# Fitting a helical minibinder around Phe15 of a bacterial ATPase

On the target, Phe15 stands out: a broad aromatic ring with small neighbors, Gly14, Ser17 and Ala18. Around it lies a mostly greasy surface of Ile3, Leu48, Ile89, Leu90, Leu93 and Phe97, with a more polar loop at one edge carrying His81, Glu82 and Arg85. The protein is an ATPase from a Nitrospirota bacterium, and the sequence shown may be only one domain of it.

Target sequence: MFIRLIAPESLHLGFASAGVECIPVETAQDAWPVIAESIAQPDLAILLIATTIAEPWRAELEQVQASRAFPLILEIPDLAHEPPRGADILSSLMTRFGLKV

The binder is an 85-residue minibinder with three helices. Helix 3 supplies most of the contacts, and helices 1 and 2 flank it.

Starting design: QSLAKKQAKKIYKKHKKELKKHPELKEEAEEFVEDAEEFEEAMDEIVEEAEEQGKSEEEIEELEDMMGMQYIVFLAYKFSRAMSN

Predicted starting complex, target first:
């Protein structure tokens, strides 16, 4: 199982150093073929997409998420943004596994 | 046993060490450690809850793998933020 990031190169450094496979996409309009190919990967556990890249495709991404359990699709905001707390991130995963919060 | 959790712990140690090389990032390094420890505590609590709810060993192993991968993502993002300041 692996993790993939679809994002502008400016976001890659910390993710690549953590072993995340990073695919450079600078223009959101060009992103769907890479997103669709990623979703078709049988071993992909988590697909990370920069918010700026994901924005025009949210309707399509919502349909994919409604019809598939995996990959887990997450948006990554720019680095100035404070991320959610770990407990909040994990509560979504608990719900997918049918655990009571 | 979870390969993702083991890898996440290696990444945590690597990133903590790298942040310590930058004394100007002392507050960022402290926040990174605190946030990572809270994440690990939350993961432990979730495993305990899954055991209490009677989840199978296979279900718990899958959960731990997914939590480990989420932890990798969390660590990568927090490290990137810390280094960008």
């Amino acid at each position: 199982m692996f993790i993939r990031l679809i994002a502008p190169e400016s976001l890659h450094l910390g993710f690549a150093s953590a072993g995340v496979e990073c695919i450079p996409v600078e223009t959101a309009q060009d992103a769907w073929p890479v997103i669709a190919e990623s979703i078709a990967q049988p071993d992909l556990a988590i697909l990370l997409i920069a918010t700026t890249i994901a924005e025009p495709w949210r309707a399509e991404l919502e349909q994919v998420q409604a019809s598939r359990a995996f990959p887990l699709i997450l948006e990554i905001p720019d680095l100035a943004h404070e991320p959610p707390r770990g407990a909040d991130i994990l509560s979504s995963l608990m719900t997918r596994f049918g655990l009571k919060v | 046993q979870s390969l993702a959790k083991k890898q996440a712990k290696k990444i945590y140690k690597k990133h903590k060490k790298e942040l310590k090389k930058h004394p100007e990032l002392k507050e960022e390094a402290e926040e990174f450690v605190e946030d990572a420890e809270e994440f690990e505590e939350a993961m432990d609590e979730i495993v305990e809850e899954a055991e209490e709810q009677g989840k199978s060993e296979e279900e718990i192993e899958e959960l731990e793998d997914m939590m480990g991968m989420q932890y990798i993502v969390f660590l990568a993002y927090k490290f990137s933020r810390a280094m960008s300041n």

Nothing here was measured: the structures are computed, and a change in binding means only that a structure prediction model scored that variant's interface differently. Each candidate is compared with the running best, which changes only when a candidate outranks it.

## Glu38Asp with Leu63Met

What happens when an acid gets shorter and a nearby greasy residue changes shape? On helix 2, the binder's Glu38 forms a salt bridge with the target's Arg85. On helix 3, its Leu63 sits against the target's Phe97.

The candidate ranks level with the running best, so neither swap is kept. Asp38 has no steady contact with the target, probably because its side chain is shorter. Met63 keeps Phe97 and adds the target's Leu99. With both swaps made together, their separate effects stay unknown.

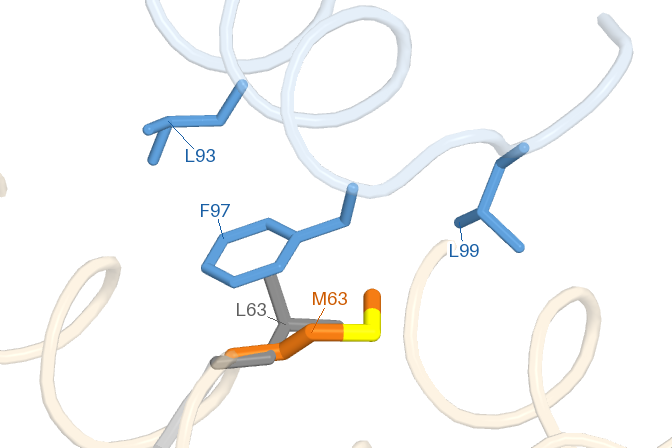
Close-up of Leu63Met, with the old side chain in gray, the new one in orange and the target's Leu93, Phe97 and Leu99 in blue. Dashes in these pictures mark polar contacts in a single prediction; a bond that most other predictions lack is treated as absent in the text.

## Arg81Tyr

Can an aromatic ring stand in for a positive charge near the end of helix 3? The binder's Arg81 forms a salt bridge with the target's Glu82, hydrogen bonds to the backbone of Leu79, Ala80 and His81, and leans on Pro83.

The calculation favors neither version, and Arg81 stays. Tyr81 loses the salt bridge and those hydrogen bonds but lies against the target's His81, Glu82 and Pro83. Perhaps the ring's packing makes up for the lost polar contacts.

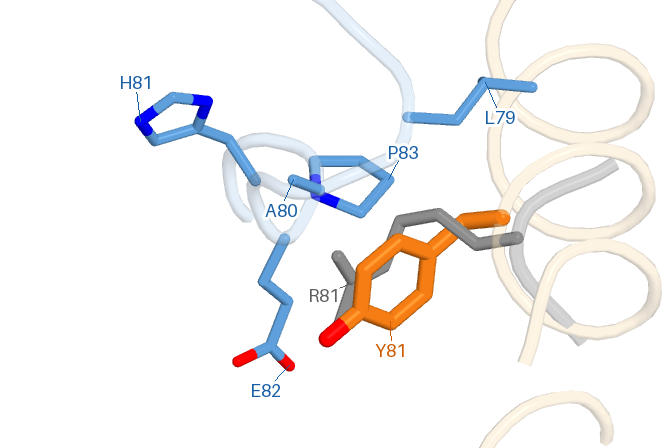
Close-up of Arg81Tyr beside the target's Leu79, Ala80, His81, Glu82 and Pro83.

## Met43Leu

Does a branched side chain serve as well as a flexible one on helix 2? The binder's Met43 only grazes the target's Leu90.

This candidate is predicted to bind worse, and Met43 stays. The model does not place Leu43 with any confidence, so its contacts cannot explain the drop.

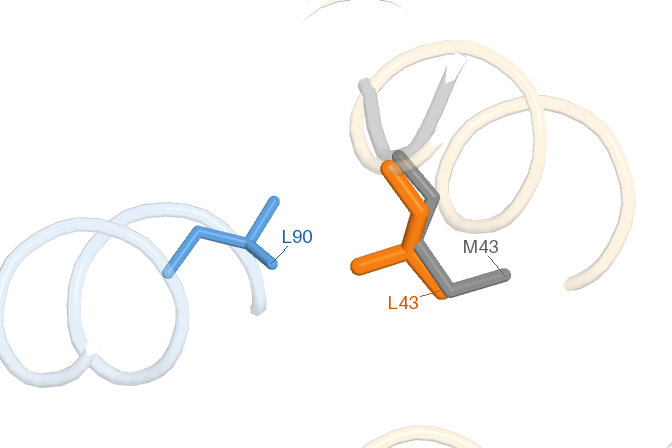
Close-up of Met43Leu near the target's Leu90.

## Ile11Val

What does removing one carbon do on helix 1? The binder's Ile11 rests on the target's Ala18, next door to Phe15.

By a wide margin, the candidate is expected to be a stronger binder, and Val11 joins the running best. It still touches Ala18, while the binder's Phe79 picks up the target's Gly14. A slimmer side chain may suit this small-residue patch, though contacts this similar hardly account for so large a gain.

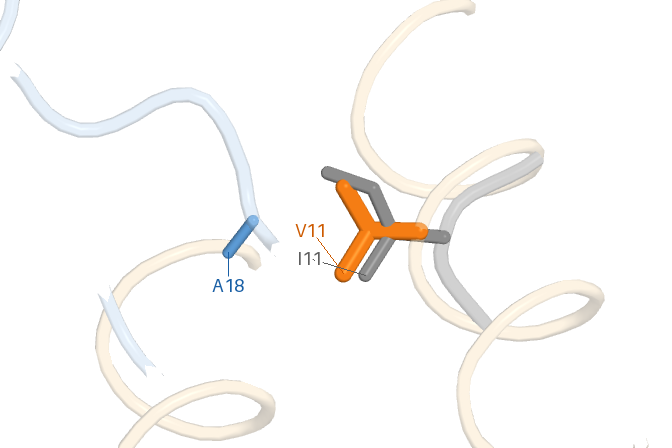
Close-up of Ile11Val against the target's Ala18.

## Met69Ala with Ala76Leu

What if bulk is taken from one helix 3 position and added at another? The binder's Met69 reaches the target's Met1, Ile3, Ala45 and Ile46, while its Ala76 sits against Phe15.

The pair ranks far lower than the running best and is dropped. Ala69 keeps Ile46 and gains Leu74, but loses the other three contacts. Leu76 holds Phe15 and adds Ala18. Lost packing at 69 is a plausible cause, but crowding at 76 could be another, and this candidate cannot separate them.

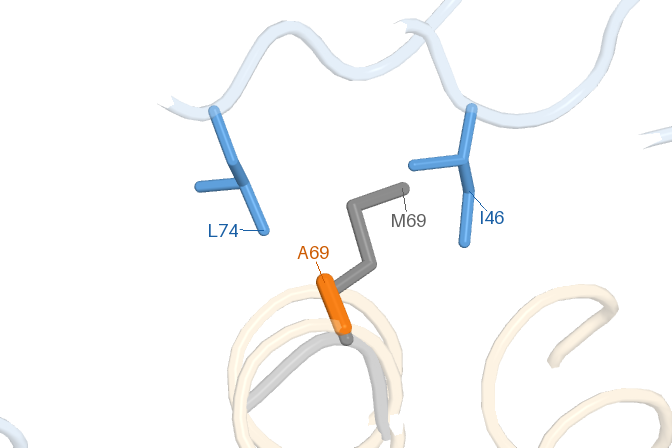
Close-up of Met69Ala near the target's Ile46 and Leu74, with the old binder laid onto the new pose.

## Ala76Gly

Is even a single methyl group useful opposite Phe15? The binder's Ala76 packs there, and this swap removes its side chain altogether.

The calculation disfavors glycine, so Ala76 stays. Gly76 makes only slight contact with the target's Gly14 and Phe15, and the binder's Arg81 no longer packs on Leu79 or Pro83. Glycine also tends to loosen a helix, which may contribute.

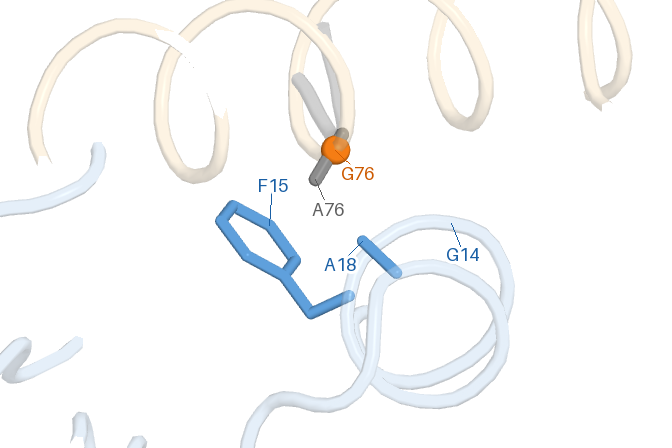
Close-up of Ala76Gly beside the target's Gly14, Phe15 and Ala18.

## Arg81His

Could a smaller ring replace Arg81? The binder's arginine still has its salt bridge to the target's Glu82 and its hydrogen bonds to the backbone of Leu79, Ala80 and His81.

Histidine is predicted to bind much worse here, and Arg81 is retained. His81 of the binder still packs on the target's Leu79 and Pro83, but the salt bridge and hydrogen bonds are gone. The binder's Tyr77 also loses a hydrogen bond to the backbone of the target's His81. Lost polar contacts may matter, yet Arg81Tyr gave up the same ones at no predicted cost, so they are not a full explanation.

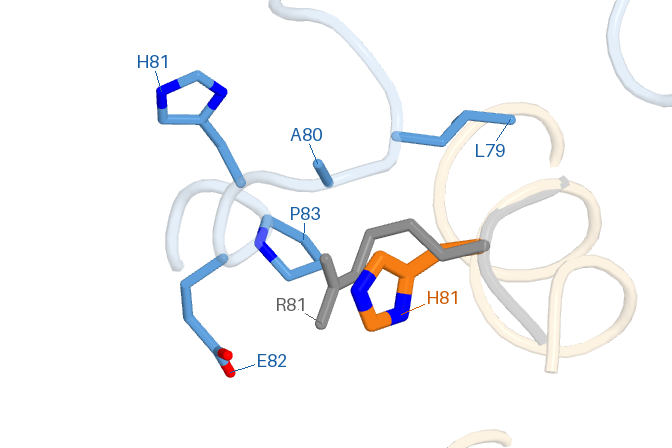
Close-up of Arg81His beside the target's Leu79, Ala80, His81, Glu82 and Pro83.

## Met69Phe

Would an aromatic ring fill the Met69 site better? The binder's methionine touches the target's Met1, Ile3, Ala45 and Ile46.

Phenylalanine ranks lower, and Met69 stays. Phe69 touches the same four residues, while the binder's Gln70 loses Ile89. A stiff ring may fit this pocket less easily than a flexible methionine.

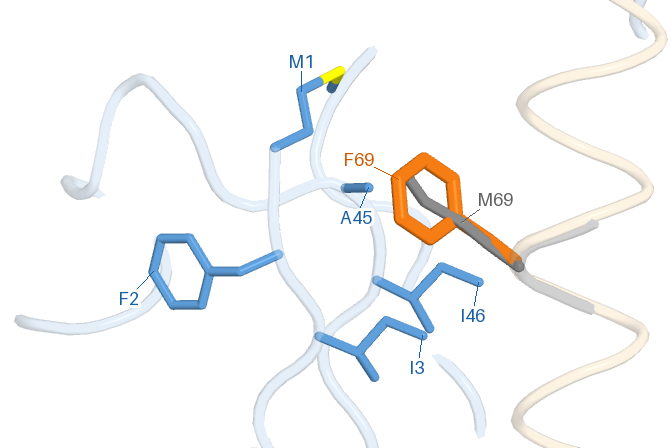
Close-up of Met69Phe among the target's Met1, Phe2, Ile3, Ala45 and Ile46.

## Gln70Leu

Does a polar amide belong in the middle of helix 3's greasy contact surface? The binder's Gln70 packs on the target's Ile89 and Leu93.

Leucine is favored by the calculation, and Leu70 is carried forward. It keeps both contacts and adds the target's Ile46. The likely reason is simple: a hydrophobic side chain suits hydrophobic neighbors better than an amide does.

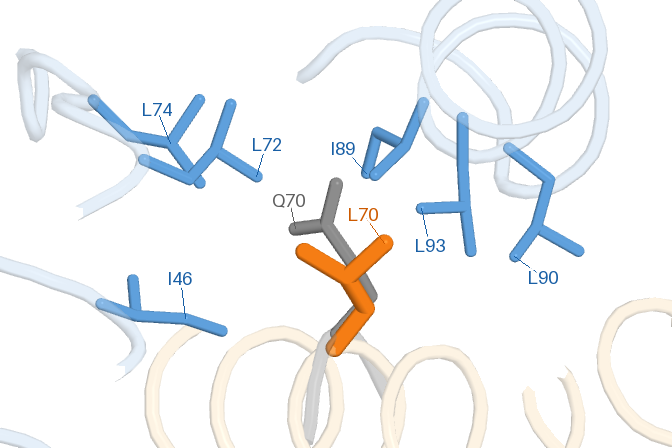
Close-up of Gln70Leu among the target's Ile46, Leu72, Leu74, Ile89, Leu90 and Leu93.

## Ser84Asn

Can a longer polar side chain find more to hold near the binder's C-terminus? Ser84 makes only marginal contact with the target's Leu79.

The predicted binding does not move, and Ser84 stays. Asn84 does settle against Leu79, but a polar group beside a leucine probably offers little.

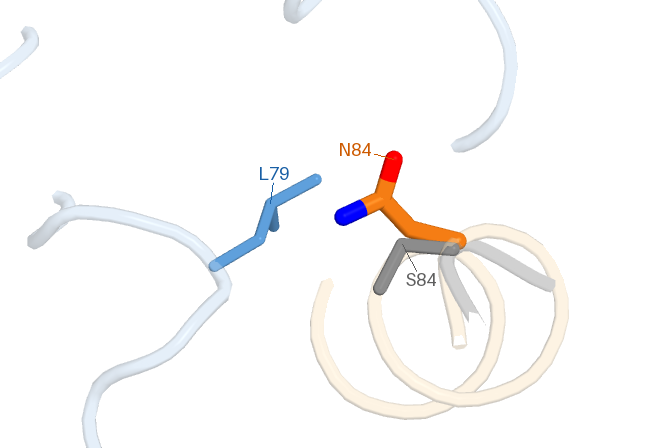
Close-up of Ser84Asn near the target's Leu79.

## Gln53Glu with Val73Leu

What follows from adding a charge on helix 2 and a carbon on helix 3? The binder's Gln53 packs on the target's Leu99, and its Val73 on Ile3 and Leu48.

Together the swaps are expected to make a far weaker binder, and both are dropped. Glu53 keeps Leu99. Leu73 holds its old contacts and adds Phe15 and Ile46, but the binder's Ile72 loses Ile3. More contacts do not mean a better fit: the larger leucine may be crowding its surroundings, though the new charge at 53 could also play a part.

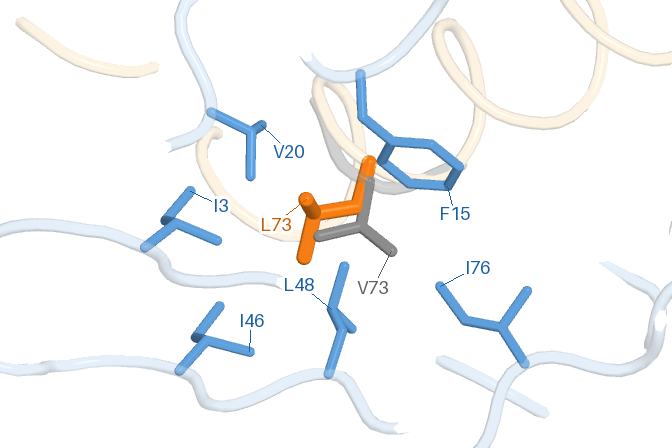
Close-up of Val73Leu among the target's Ile3, Phe15, Val20, Ile46, Leu48 and Ile76.

## Ala76Glu

Could a long acidic side chain do more than a methyl group beside Phe15? The binder's Ala76 packs on that ring and on nothing else.

Glutamate is predicted to bind worse, so alanine remains. Glu76 touches Phe15 and Gly14 and hydrogen bonds to Gly14's backbone, yet the binder's Lys14 and His15 lose their hydrogen bonds to Ser17. A bulky, charged group probably sits poorly against this aromatic ring.

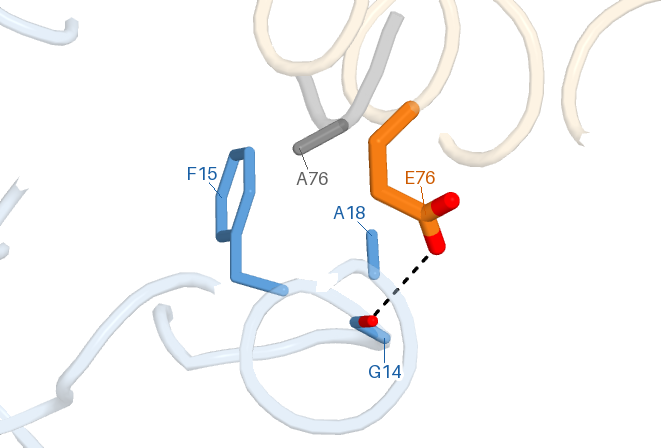
Close-up of Ala76Glu beside the target's Gly14, Phe15 and Ala18.

## Glu59His with Val73Leu

Does Val73Leu fare differently with another partner? Here it is paired with a swap at the binder's Glu59, which only brushes the target's Phe97. Val73 again starts on Ile3 and Leu48.

This candidate also ranks far lower, and neither swap is kept. His59 packs on Phe97, and Leu73 reaches Phe15, Val20 and Ile46 as well as its old contacts. Once more the binder's Ile72 loses Ile3. Excess size at 73 remains a reasonable suspicion, but both tests of leucine came with a second swap.

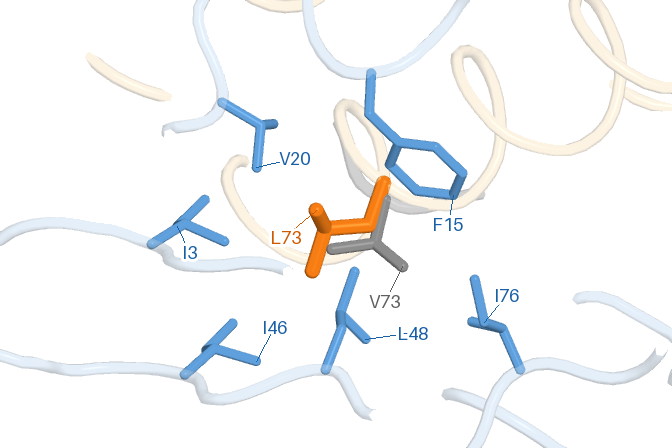
Close-up of Val73Leu, from the pair with Glu59His, among the target's Ile3, Phe15, Val20, Ile46, Leu48 and Ile76.

## Val73Trp

What does the largest side chain do at that same position, this time alone? Val73 still packs on the target's Ile3 and Leu48.

The calculation strongly disfavors tryptophan, and Val73 stays. Trp73 reaches Phe15, Ile76 and Ile89 and keeps Leu48, but gives up Ile3. The binder's Ile72 loses Ile3 too, and Lys14 and His15 lose their hydrogen bonds to Ser17. Tryptophan is probably too big for a place that valine fills.

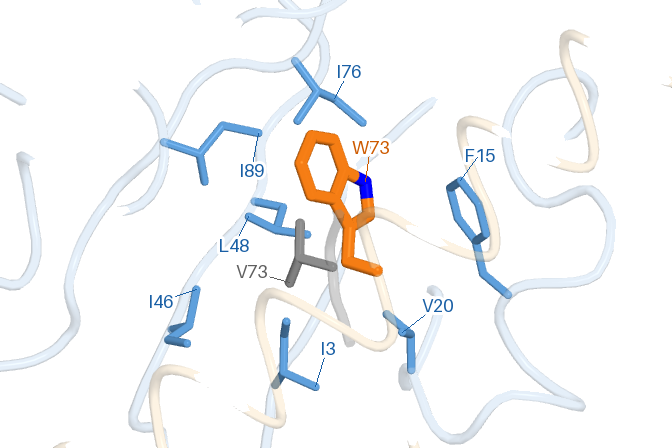
Close-up of Val73Trp among the target's Ile3, Phe15, Val20, Ile46, Leu48, Ile76 and Ile89.

## His15Phe with Tyr77Phe

Can two polar aromatic residues become plain phenylalanines? On helix 1, the binder's His15 hydrogen bonds to the target's Ser17. On helix 3, its Tyr77 packs on Phe15, Ile76, Pro77, Leu79 and Pro83 and hydrogen bonds to the backbone of Asp78 and His81.

The pair is predicted to bind better, and both swaps enter the running best. The binder's Phe15 now packs on Ser17 and Ala18. Phe77 loses the hydrogen bonds but keeps all five packing contacts. Greasier rings may suit this surface, though the gain cannot be divided between the two.

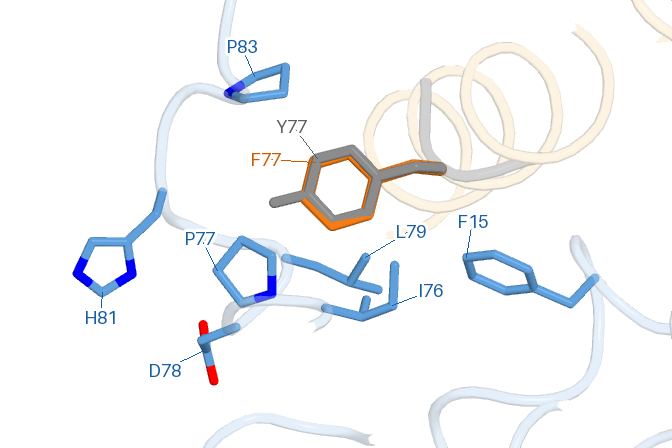
Close-up of Tyr77Phe among the target's Phe15, Ile76, Pro77, Asp78, Leu79, His81 and Pro83.

## Lys9Leu

Does a greasy residue help near the start of helix 1? The binder's Lys9 has no steady contact with the target.

Nothing changes in the ranking, and Lys9 stays. Leu9 finds no steady contact either, which fits the flat result.

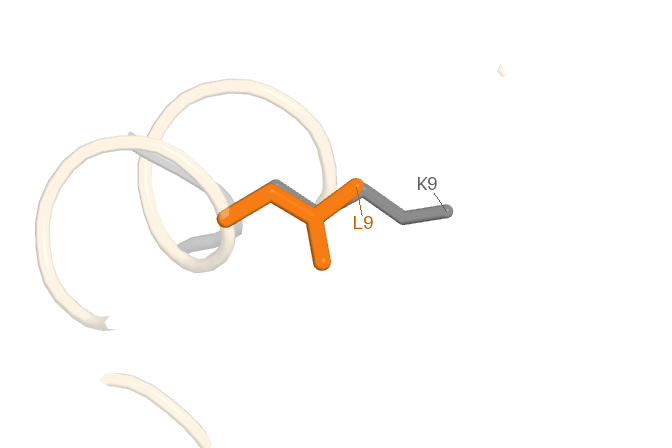
Close-up of Lys9Leu, with no target residue near enough to be drawn.

## Arg81His, with Phe15 and Phe77 in place

Does the earlier histidine swap behave the same way in the updated binder? Arg81 still has its salt bridge to Glu82 and its hydrogen bonds to the backbone of Leu79, Ala80 and His81.

This time the candidate ranks about equal to the running best, and Arg81 stays. The binder's His81 keeps only Pro83, while Phe77 gains Pro84 and Ser84 gains Leu79. The surrounding sequence seems to matter, but the contacts do not settle why the earlier penalty is gone.

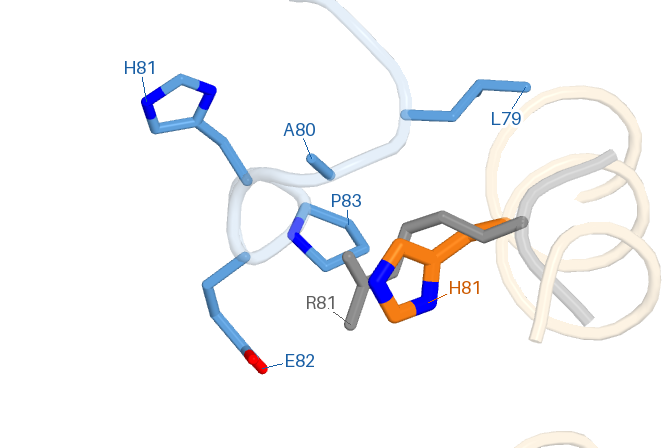
Close-up of Arg81His in the updated binder, beside the target's Leu79, Ala80, His81, Glu82 and Pro83.

## Phe77Tyr with Ser80Thr

What if the hydroxyl returns at 77 while 80 gains a methyl group? The binder's Phe77 packs on Phe15, Ile76, Pro77, Leu79 and Pro83, and its Ser80 on Leu79.

The calculation has no preference, and the running best stands. Tyr77 hydrogen bonds to the backbone of Pro77 and trades Leu79 for Pro84. Thr80 adds Leu11 and a hydrogen bond to the backbone of Gly14. These gains may be offset by losses elsewhere, including the binder's Met69 letting go of Met1.

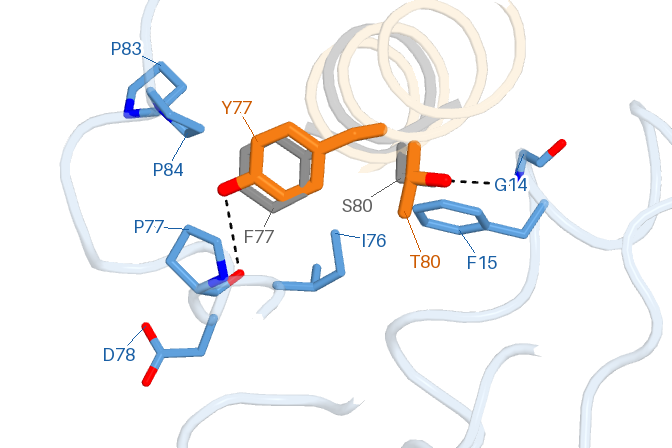
Close-up of Phe77Tyr and Ser80Thr near the target's Gly14, Phe15, Ile76, Pro77, Asp78, Pro83 and Pro84.

## Glu62Leu

Should an acid resting on an aromatic ring become hydrophobic? The binder's Glu62, on helix 3, packs on the target's Phe97.

Leucine is expected to bind about as well as glutamate, no better, so Glu62 stays. Leu62 adds the target's Phe70, but the binder's Met66 loses Phe97. One contact may simply be traded for another.

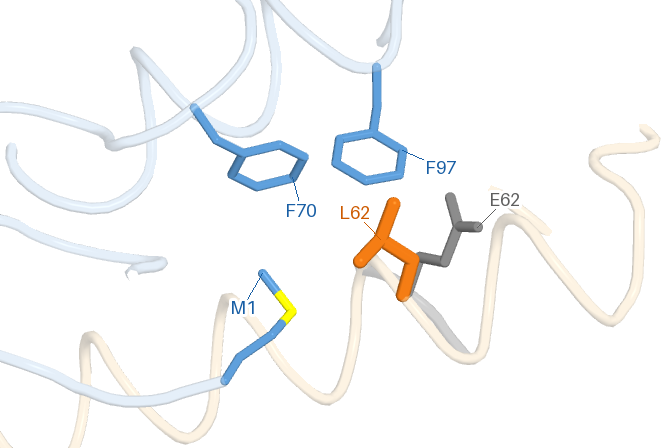
Close-up of Glu62Leu near the target's Met1, Phe70 and Phe97.

## The overall best

The top-ranked design carries Ile11Val, His15Phe, Gln70Leu and Tyr77Phe. It ranks far above the starting design, and its interface is modelled with confidence.

Final design: QSLAKKQAKKVYKKFKKELKKHPELKEEAEEFVEDAEEFEEAMDEIVEEAEEQGKSEEEIEELEDMMGMLYIVFLAFKFSRAMSN

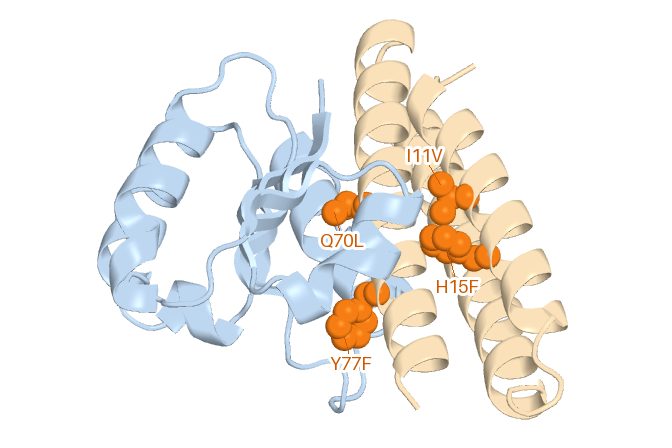
The whole final complex, with the target in pale blue, the binder in pale orange, and the side chains that differ from the start, at 11, 15, 70 and 77, as orange spheres.

## What this target wants from a binder

The predictions favor a greasy helix 3 whose side chains are sized to their places. At 70, leucine is preferred to glutamine among the target's Ile46, Ile89 and Leu93. At 69, methionine beats phenylalanine; alanine also fared badly, but only alongside Ala76Leu.

Near the target's Phe15, restraint is favored. Position 76 seems to want alanine: glycine and glutamate both rank lower, and leucine failed in company with Met69Ala. Position 73 seems to want valine. Tryptophan alone is strongly disfavored, and leucine did badly in two different pairs. Extra contacts there did not bring a better ranking.

On helix 1, valine at 11 is strongly favored over isoleucine beside the target's Ala18, for reasons the contacts leave open. Phenylalanines at 15 and 77 are favored as a pair. Restoring tyrosine at 77 cost nothing when threonine came in at 80, so the hydroxyl may matter little. On helix 2, methionine at 43 is preferred to leucine.

Arginine at 81 is a sensible partner for the target's Glu82, but not a proven need: tyrosine matched it, and histidine was costly in one background and neutral in another. The swaps tried at 9, 62 and 84 made no difference, so these positions look like poor places to seek gains. What the predictions warn against most is bulk at 73 and anything but alanine at 76.